# Mutations in an antibody Fv against a Rhodobacterales NAD-binding protein

Target, an NAD-binding protein from Rhodobacterales (possibly a single domain): MTAKVLNNMLAASHTAMTRLVLDWGDTQGVDEDKLLALIASASGQNWLASGFDAIEFARDGFGDDNSIGILAKDVSAALYIAPDSNTALPEAVQTAIRQLKPRVKS

Starting Fv, numbered sequentially along each chain: VH: EVQLVQSGAELKKPGESLKISCKASGYSFELHDIVWVRQMPGEGLEWMGSILPALDEIRYSLSFEGRVTFSVDKSTTTAYLQWSSLKVSDSAIYYCAREVEFEPFIDYFDPWGQGTLVTVSS VL: DIVMTQSPSSLSASVGDRVTITCRASQSIGFLLNWYQQKPGKAPKVLIYAASRLQSGIPSRFSGSGSGSHFTLTISSLQPEDFATYYCQEYYSRGPLTFGQGTKVEIK

The predicted pose of the binder on its target:
């Protein structure tokens, strides 16, 4: 339970950051497939980036009952059971997750 | 091949202790929860709780907390379910299963052990 | 705790029949639902996970659908080896986890 909650915070963070990185890549004309391949071989490697084509929800936007929404709820659970200091980063991740829109492959 | 092999059927009397085993093979034992499920005669499946070997993180269902103990031996990749004092109402089939997670919030039990029949009668 | 209610509790059917089993949750659980099959004297086996995803090695006549609080398992053409008890299981609560009470499918 605690281990799963901690892992899911990382999964939420990977989702938020990878999606942001891909969005910023779009504004700079960076090919999504090439960027993901680079990330998979480099220090930015993470579960979402490496599995982006295989993970069913990787491109989803936020919905109350979809995978993206469940990640936000998991961060809330983590914040509730380990509430001490240093909550700003998890809260920022949760905000970013709630703002995700569907990502269309060009 | 991933396998969970459970110890054999037990015939016990009320008040006796019992420890049954679940031997795992074919996967990274420490990284997946082992769950325990009770099935009383003629009834459905009831989640008893889980143990994560890597961290000895144990969770009991409220119905079973204080009534059973979960443990693991990482060197033999074996999980254990233990009673200190059996009751007739503990008569059931007990399954172990591996909890598998393919995504952070998608998981299920696969495989299951073959079950251990525990009969407690005076 | 989340209560999972299956219907029907039992049914009789013939080989070749289309069978539908439902599972209702006492609150929304998104898609966090599994289906298991248990044959007499055997351990349960996962058929469907995440409401609708078919486990590897499971015949395509099995399908799952639904989200929120209402879910169905469908067997499009019942085979002799499908006579078993079927259980839904939520994993939204992260523990305690809850199984439905089971649906027994018997030969007519």
């Amino acid at each position: 339970m605690t281990a799963k909650v901690l892992n899911n915070m990382l999964a939420a963070s990977h989702t938020a950051m990878t999606r942001l990185v891909l969005d910023w890549g779009d504004t700079q004309g960076v090919d999504e497939d090439k960027l993901l391949a680079l990330i998979a071989s480099a220090s930015g490697q993470n579960w979402l980036a490496s599995g982006f084509d295989a993970i069913e929800f990787a491109r989803d936007g936020f919905g109350d009952d979809n995978s993206i929404g469940i990640l936000a709820k998991d961060v809330s659970a983590a914040l509730y059971i380990a509430p001490d200091s240093n909550t700003a980063l998890p809260e920022a991740v949760q905000t970013a997750i709630r703002q995700l829109k569907p990502r269309v492959k060009s | 091949e991933v396998q969970l092999v459970q110890s054999g059927a037990e015939l016990k009397k009320p008040g006796e202790s019992l420890k049954i085993s679940c031997k795992a093979s074919g996967y990274s034992f420490e990284l997946h929860d082992i769950v325990w499920v009770r099935q009383m005669p003629g009834e459905g499946l009831e989640w008893m709780g889980s143990i994560l070997p890597a961290l000895d993180e144990i969770r009991y269902s409220l119905s079973f907390e204080g009534r059973v103990t979960f443990s693991v031996d990482k060197s033999t990749t074996t999980a254990y379910l233990q009673w200190s004092s059996l009751k007739v109402s503990d008569s059931a089939i007990y399954y172990c299963a591996r909890e598998v997670e393919f995504e952070p919030f998608i998981d299920y039990f696969d495989p299951w052990g073959q079950g251990t029949l525990v009969t407690v009668s005076s | 705790d989340i209560v999972m209610t299956q219907s029907p509790s039992s049914l009789s059917a013939s080989v070749g029949d289309r069978v539908t089993i439902t599972c209702r949750a006492s609150q929304s659980i998104g898609f966090l639902l599994n289906w298991y099959q248990q044959k007499p004297g055997k351990a349960p086996k996962v058929l469907i996970y995440a409401a609708s995803r078919l486990q590897s090695g499971i015949p395509s006549r099995f399908s799952g659908s639904g989200s929120g609080s209402h879910f169905t398992l469908t067997i499009s053409s019942l085979q002799p080896e499908d006579f078993a008890t079927y259980y839904c299981q939520e994993y939204y609560s992260r523990g305690p986890l809850t199984f439905g009470q089971g649906t027994k499918v018997e030969i007519k």

No experiments were performed; all structures and effects on binding were predicted by a model.

## 1. Light R94Y

Against the starting sequence, light R94Y likely tied on binding. In CDR-L3, R94 had formed a salt bridge with target D74. Tyrosine hydrogen-bonded to D74 instead and packed against target M1, V5 and A77, while light Y91 gained a hydrogen bond to target K4. These gains may have just offset the lost charge pair, and the mutation was not retained.

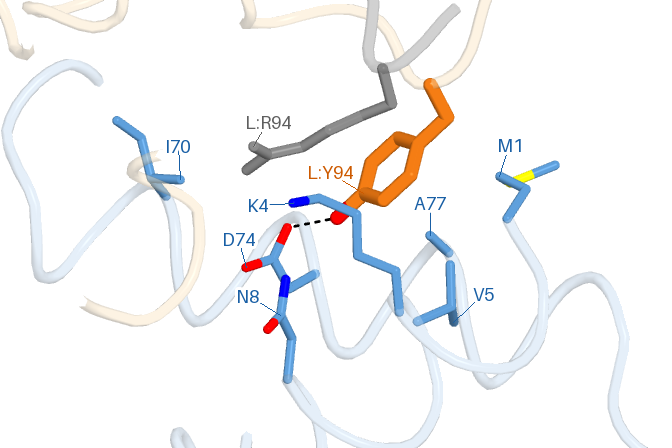
Light R94Y near target M1, V5, D74 and A77, with the old side chain in gray, the new in orange and target residues in blue. The close-ups each come from a single predicted structure, whose polar contacts are dashed; some don't hold up in repeat predictions, and the text doesn't count them.

## 2. Heavy F105P

The heavy F105P variant's predicted affinity was higher than that of the parent sequence. In CDR-H3, F105 had contacted target F57, S67, I70 and L71; proline kept only S67 and I70. However, heavy E103 now reached target W47 and I55, and heavy E101 replaced heavy E99 in a salt bridge with target K4. The smaller, more constrained residue may have settled the loop into a better fit. This variant became the parent sequence.

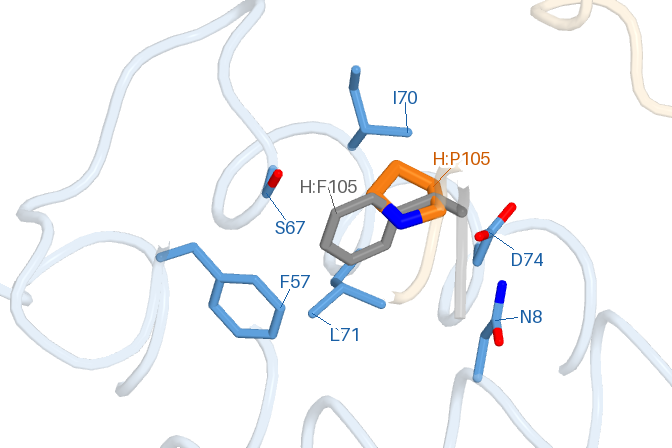
Heavy F105P beside target F57, S67, I70 and L71.

## 3. Heavy E101D

The predicted effect of heavy E101D on binding was strongly negative. E101, in CDR-H3, had paired with target K4. Aspartate preserves the charge but is a methylene shorter, which may have compromised its reach or the loop's shape. The complex could not be modelled reliably, and the mutation was discarded.

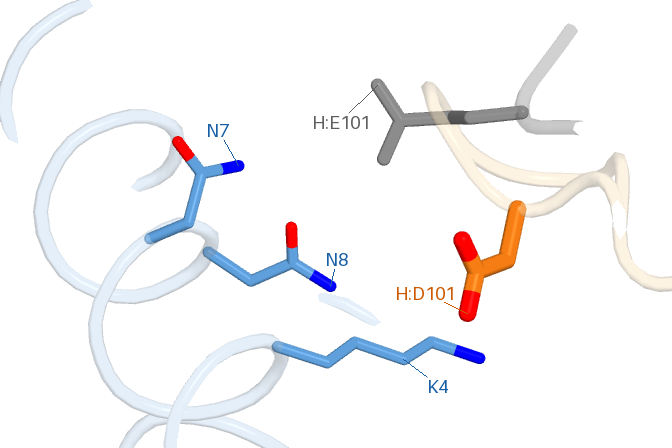
Heavy E101D near target K4, N7 and N8.

## 4. Heavy P104R

Against the parent sequence, heavy P104R likely lost heavily on binding. This CDR-H3 proline had rested against target W47, and the variant yielded no dependable binding orientation. A long, charged side chain plausibly suited that aromatic surface poorly, and removing proline may also have loosened the loop. P104 was kept.

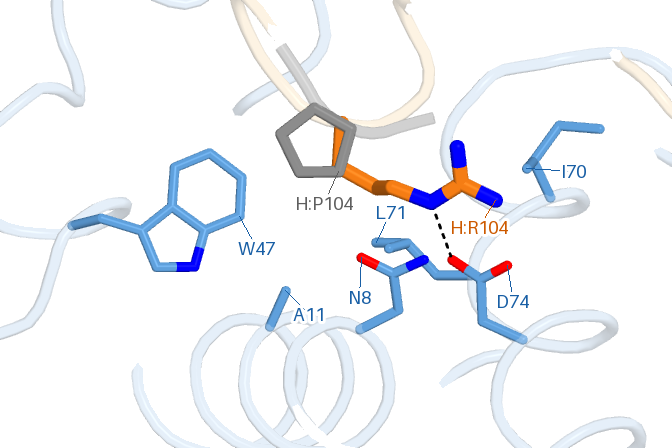
Heavy P104R near target N8, A11 and W47.

## 5. Light R53K and light R94Y

With light R53K and light R94Y together, affinity appeared higher in the model than for the parent sequence. In CDR-L2, K53 preserved the salt bridge to target E56 but not the arginine's packing. Y94 exchanged the salt bridge to target D74 for hydrogen bonds to K73 and D74, and extended its packing from M1 to V5, D74 and A77.

Heavy F102 gained contact with target E56, although heavy E103 came close to that like charge and light Y92 lost a hydrogen bond to target K73. Because R94Y alone had tied in an earlier background and R53K was not tested alone, neither could be credited separately. Both were carried forward.

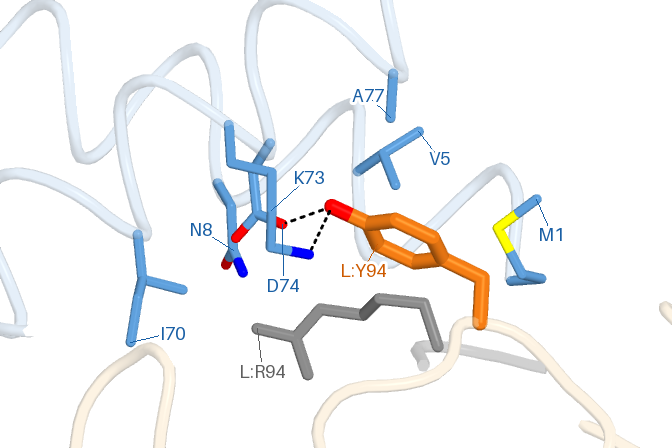
Light R94Y among target M1, V5, K73, D74 and A77.

## 6. Heavy E101D

The computed effect of heavy E101D in the new background was strongly negative. Here E101 had only grazed target N8, and aspartate made no persistent contact. Heavy E99 paired with target K4 and heavy P104 reached target A11, but heavy F102 lost its packing on target E56 and heavy E103 its hydrogen bond to that residue's backbone. This suggested that E101 helped position CDR-H3 even when making little contact itself. It was kept.

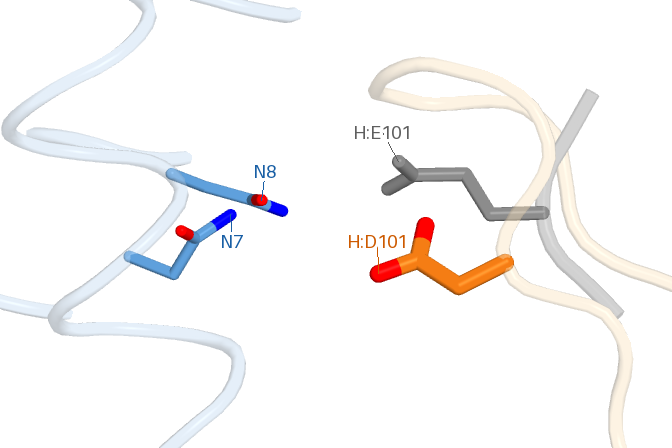
Heavy E101D near target N7 and N8.

## 7. Heavy D107G and light L32W

Against the parent sequence, heavy D107G with light L32W likely bound far less well. D107 (CDR-H3) had formed a salt bridge with target K4, and L32 (CDR-L1) had packed against target I70. The variant could not be placed with confidence. Loss of the charge, crowding by tryptophan or both could have been responsible, and neither mutation was retained.

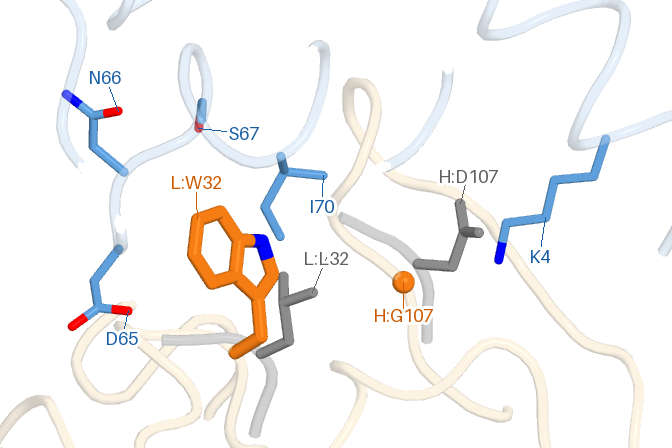
Light L32W and heavy D107G, with target K4, S67 and I70.

## 8. Heavy E57I and heavy E103D

The variant combining heavy E57I and heavy E103D had much lower predicted affinity than the parent sequence. E57 (CDR-H2) had hydrogen-bonded to the backbone of target M1, T2 and A3, whereas isoleucine made no lasting contact. E103 had lain across target W47, I55, E56 and F57 and bonded to the E56 backbone; the shorter aspartate merely brushed W47. With both sites disrupted, the loss could not be apportioned, and the pair was discarded.

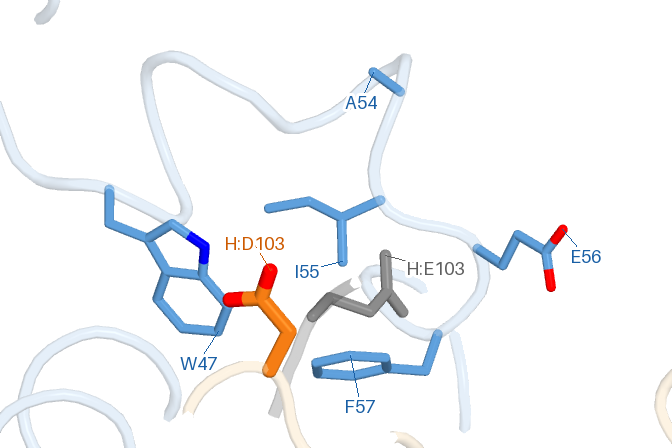
Heavy E103D beside target W47, I55, E56 and F57.

## 9. Light G30K

The modelled effect of light G30K on binding was roughly neutral. In CDR-L1, glycine had scarcely contacted target D65. Lysine formed a salt bridge with it and packed against both D65 and target I70, but light S28 lost its hydrogen bond to D65. The cost of ordering a long, flexible side chain may have offset the gains. The parent sequence was unchanged.

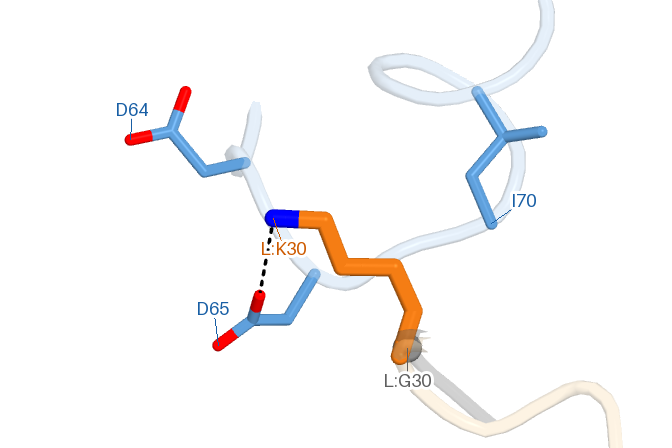
Light G30K near target D65 and I70.

## 10. Heavy L55F and light G30W

Against the parent sequence, heavy L55F with light G30W likely lost substantially on binding. L55 (CDR-H2) had made only marginal contact with target A3, as had G30 with target D65. No reliable complex emerged. Either aromatic residue may have been too bulky for its site, and both were discarded.

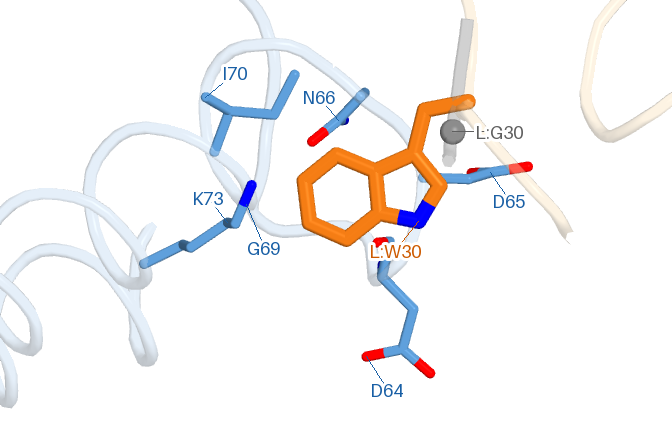
Light G30W near target D65, N66, I70 and K73.

## 11. Light G30A

The light G30A variant's computed affinity exceeded that of the parent sequence. Alanine turned a marginal contact with target D65 into packing, although the hydrogen bond from light S28 to D65 was lost. A methyl group may have filled a small gap and stiffened CDR-L1 without the flexibility of lysine. The mutation was carried forward.

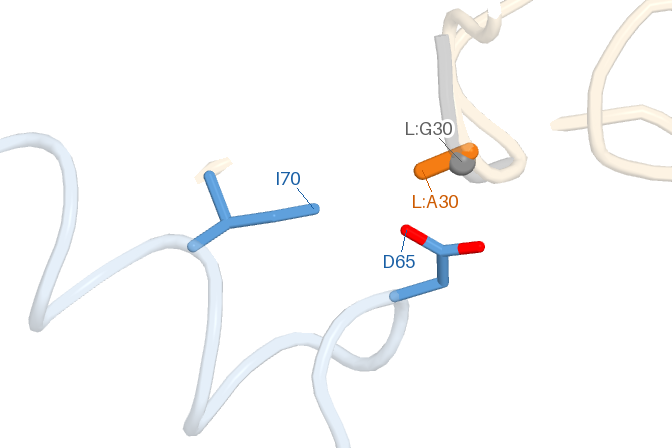
Light G30A beside target D65 and I70.

## 12. Heavy E103I

The predicted effect of heavy E103I on binding was strongly negative. Isoleucine still packed against target W47, I55 and F57, but the hydrogen bonds to the backbone of target E56 and F57 disappeared. Heavy F102 also lost contact with E56, and the salt bridge from heavy E101 to target K4, present again in the parent sequence, broke. The glutamate's backbone bonds apparently outweighed any repulsion from E56, and it was kept.

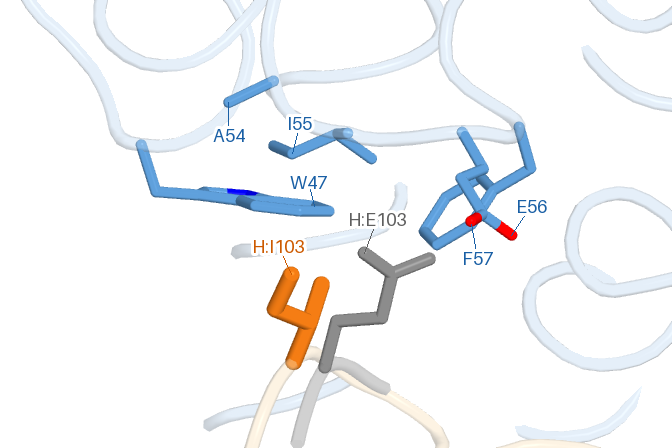
Heavy E103I against target W47, I55, E56 and F57.

## 13. Heavy E103F

Against the parent sequence, heavy E103F likely weakened binding greatly. Phenylalanine contacted only target W47 and I55 and, like isoleucine, lacked the backbone hydrogen bonds. Heavy F102 left target E56 and heavy P105 left target S67. Gains elsewhere, including a salt bridge from heavy E99 to target K4, seemingly did not compensate. The mutation was discarded.

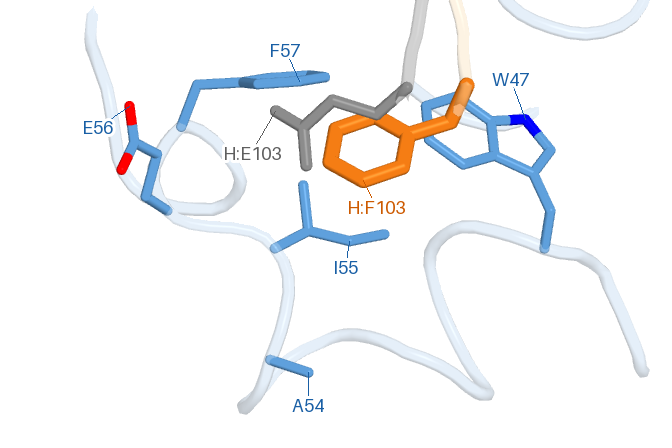
Heavy E103F near target W47, I55, E56 and F57.

## 14. Light F31W

The light F31W variant's modelled affinity was far below that of the parent sequence. Both CDR-L1 side chains packed against target D65, N66, S67 and I70, so local contacts did not explain the result. The larger ring may have displaced CDR-H3, since heavy E101, F102 and E103 lost contacts with target K4, E56 and F57, respectively. F31 was kept.

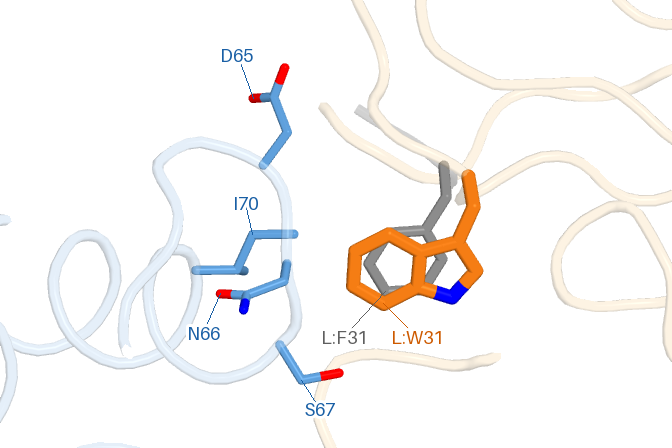
Light F31W against target D65, N66, S67 and I70.

## 15. Heavy E57V

The predicted effect of heavy E57V on binding was negative. Glutamate had packed against target M1 and T2 and hydrogen-bonded to T2 and the M1–A3 backbone; valine made no stable contact. A carboxylate suits the exposed amides at the start of a helix, which a nonpolar side chain cannot satisfy. The mutation was discarded.

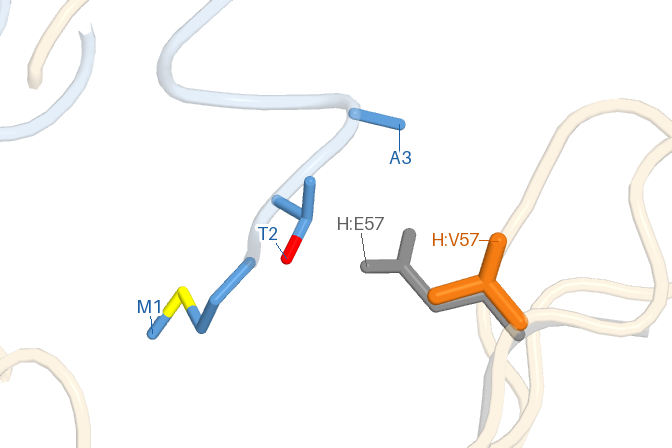
Heavy E57V near target M1, T2 and A3.

## Final design and target preferences

The best design, variant 11, carried heavy F105P and light G30A, R53K and R94Y. It was predicted to bind far better than the starting Fv, with moderate confidence in its interface.

Final sequence: VH: EVQLVQSGAELKKPGESLKISCKASGYSFELHDIVWVRQMPGEGLEWMGSILPALDEIRYSLSFEGRVTFSVDKSTTTAYLQWSSLKVSDSAIYYCAREVEFEPPIDYFDPWGQGTLVTVSS VL: DIVMTQSPSSLSASVGDRVTITCRASQSIAFLLNWYQQKPGKAPKVLIYAASKLQSGIPSRFSGSGSGSHFTLTISSLQPEDFATYYCQEYYSYGPLTFGQGTKVEIK

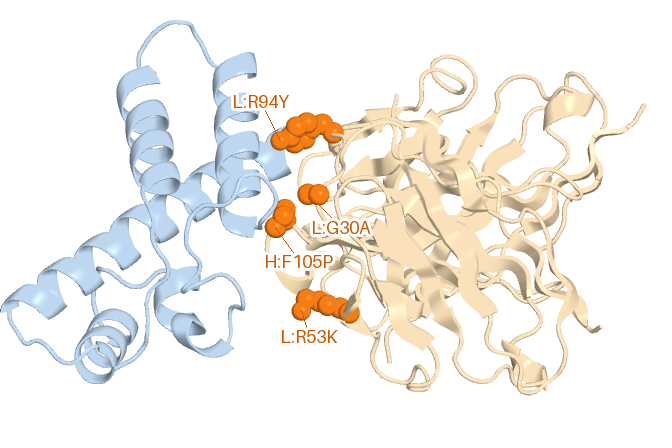
The final complex, with the target in pale blue, the Fv in pale orange and mutated side chains as orange spheres.

The predictions favored acidic side chains facing the target's N-terminal helix, with heavy E57 at M1–A3 and heavy E101 and D107 at K4. The target's I55–F57 loop was best served by heavy E103, which combined packing with backbone hydrogen bonds, while light K53 paired with target E56. Compact prolines at heavy 104 and 105 suited target W47, S67 and I70. Light A30, F31 and L32 covered target D65–S67 and I70, and light Y94, adopted together with K53, joined packing on target M1, V5 and A77 with hydrogen bonds to K73 and D74.

The predictions disfavored shortening heavy E101, making heavy 57 or 103 nonpolar, and placing arginine at heavy 104. Every variant with tryptophan in CDR-L1 also fared much worse, although only light F31W was tested alone.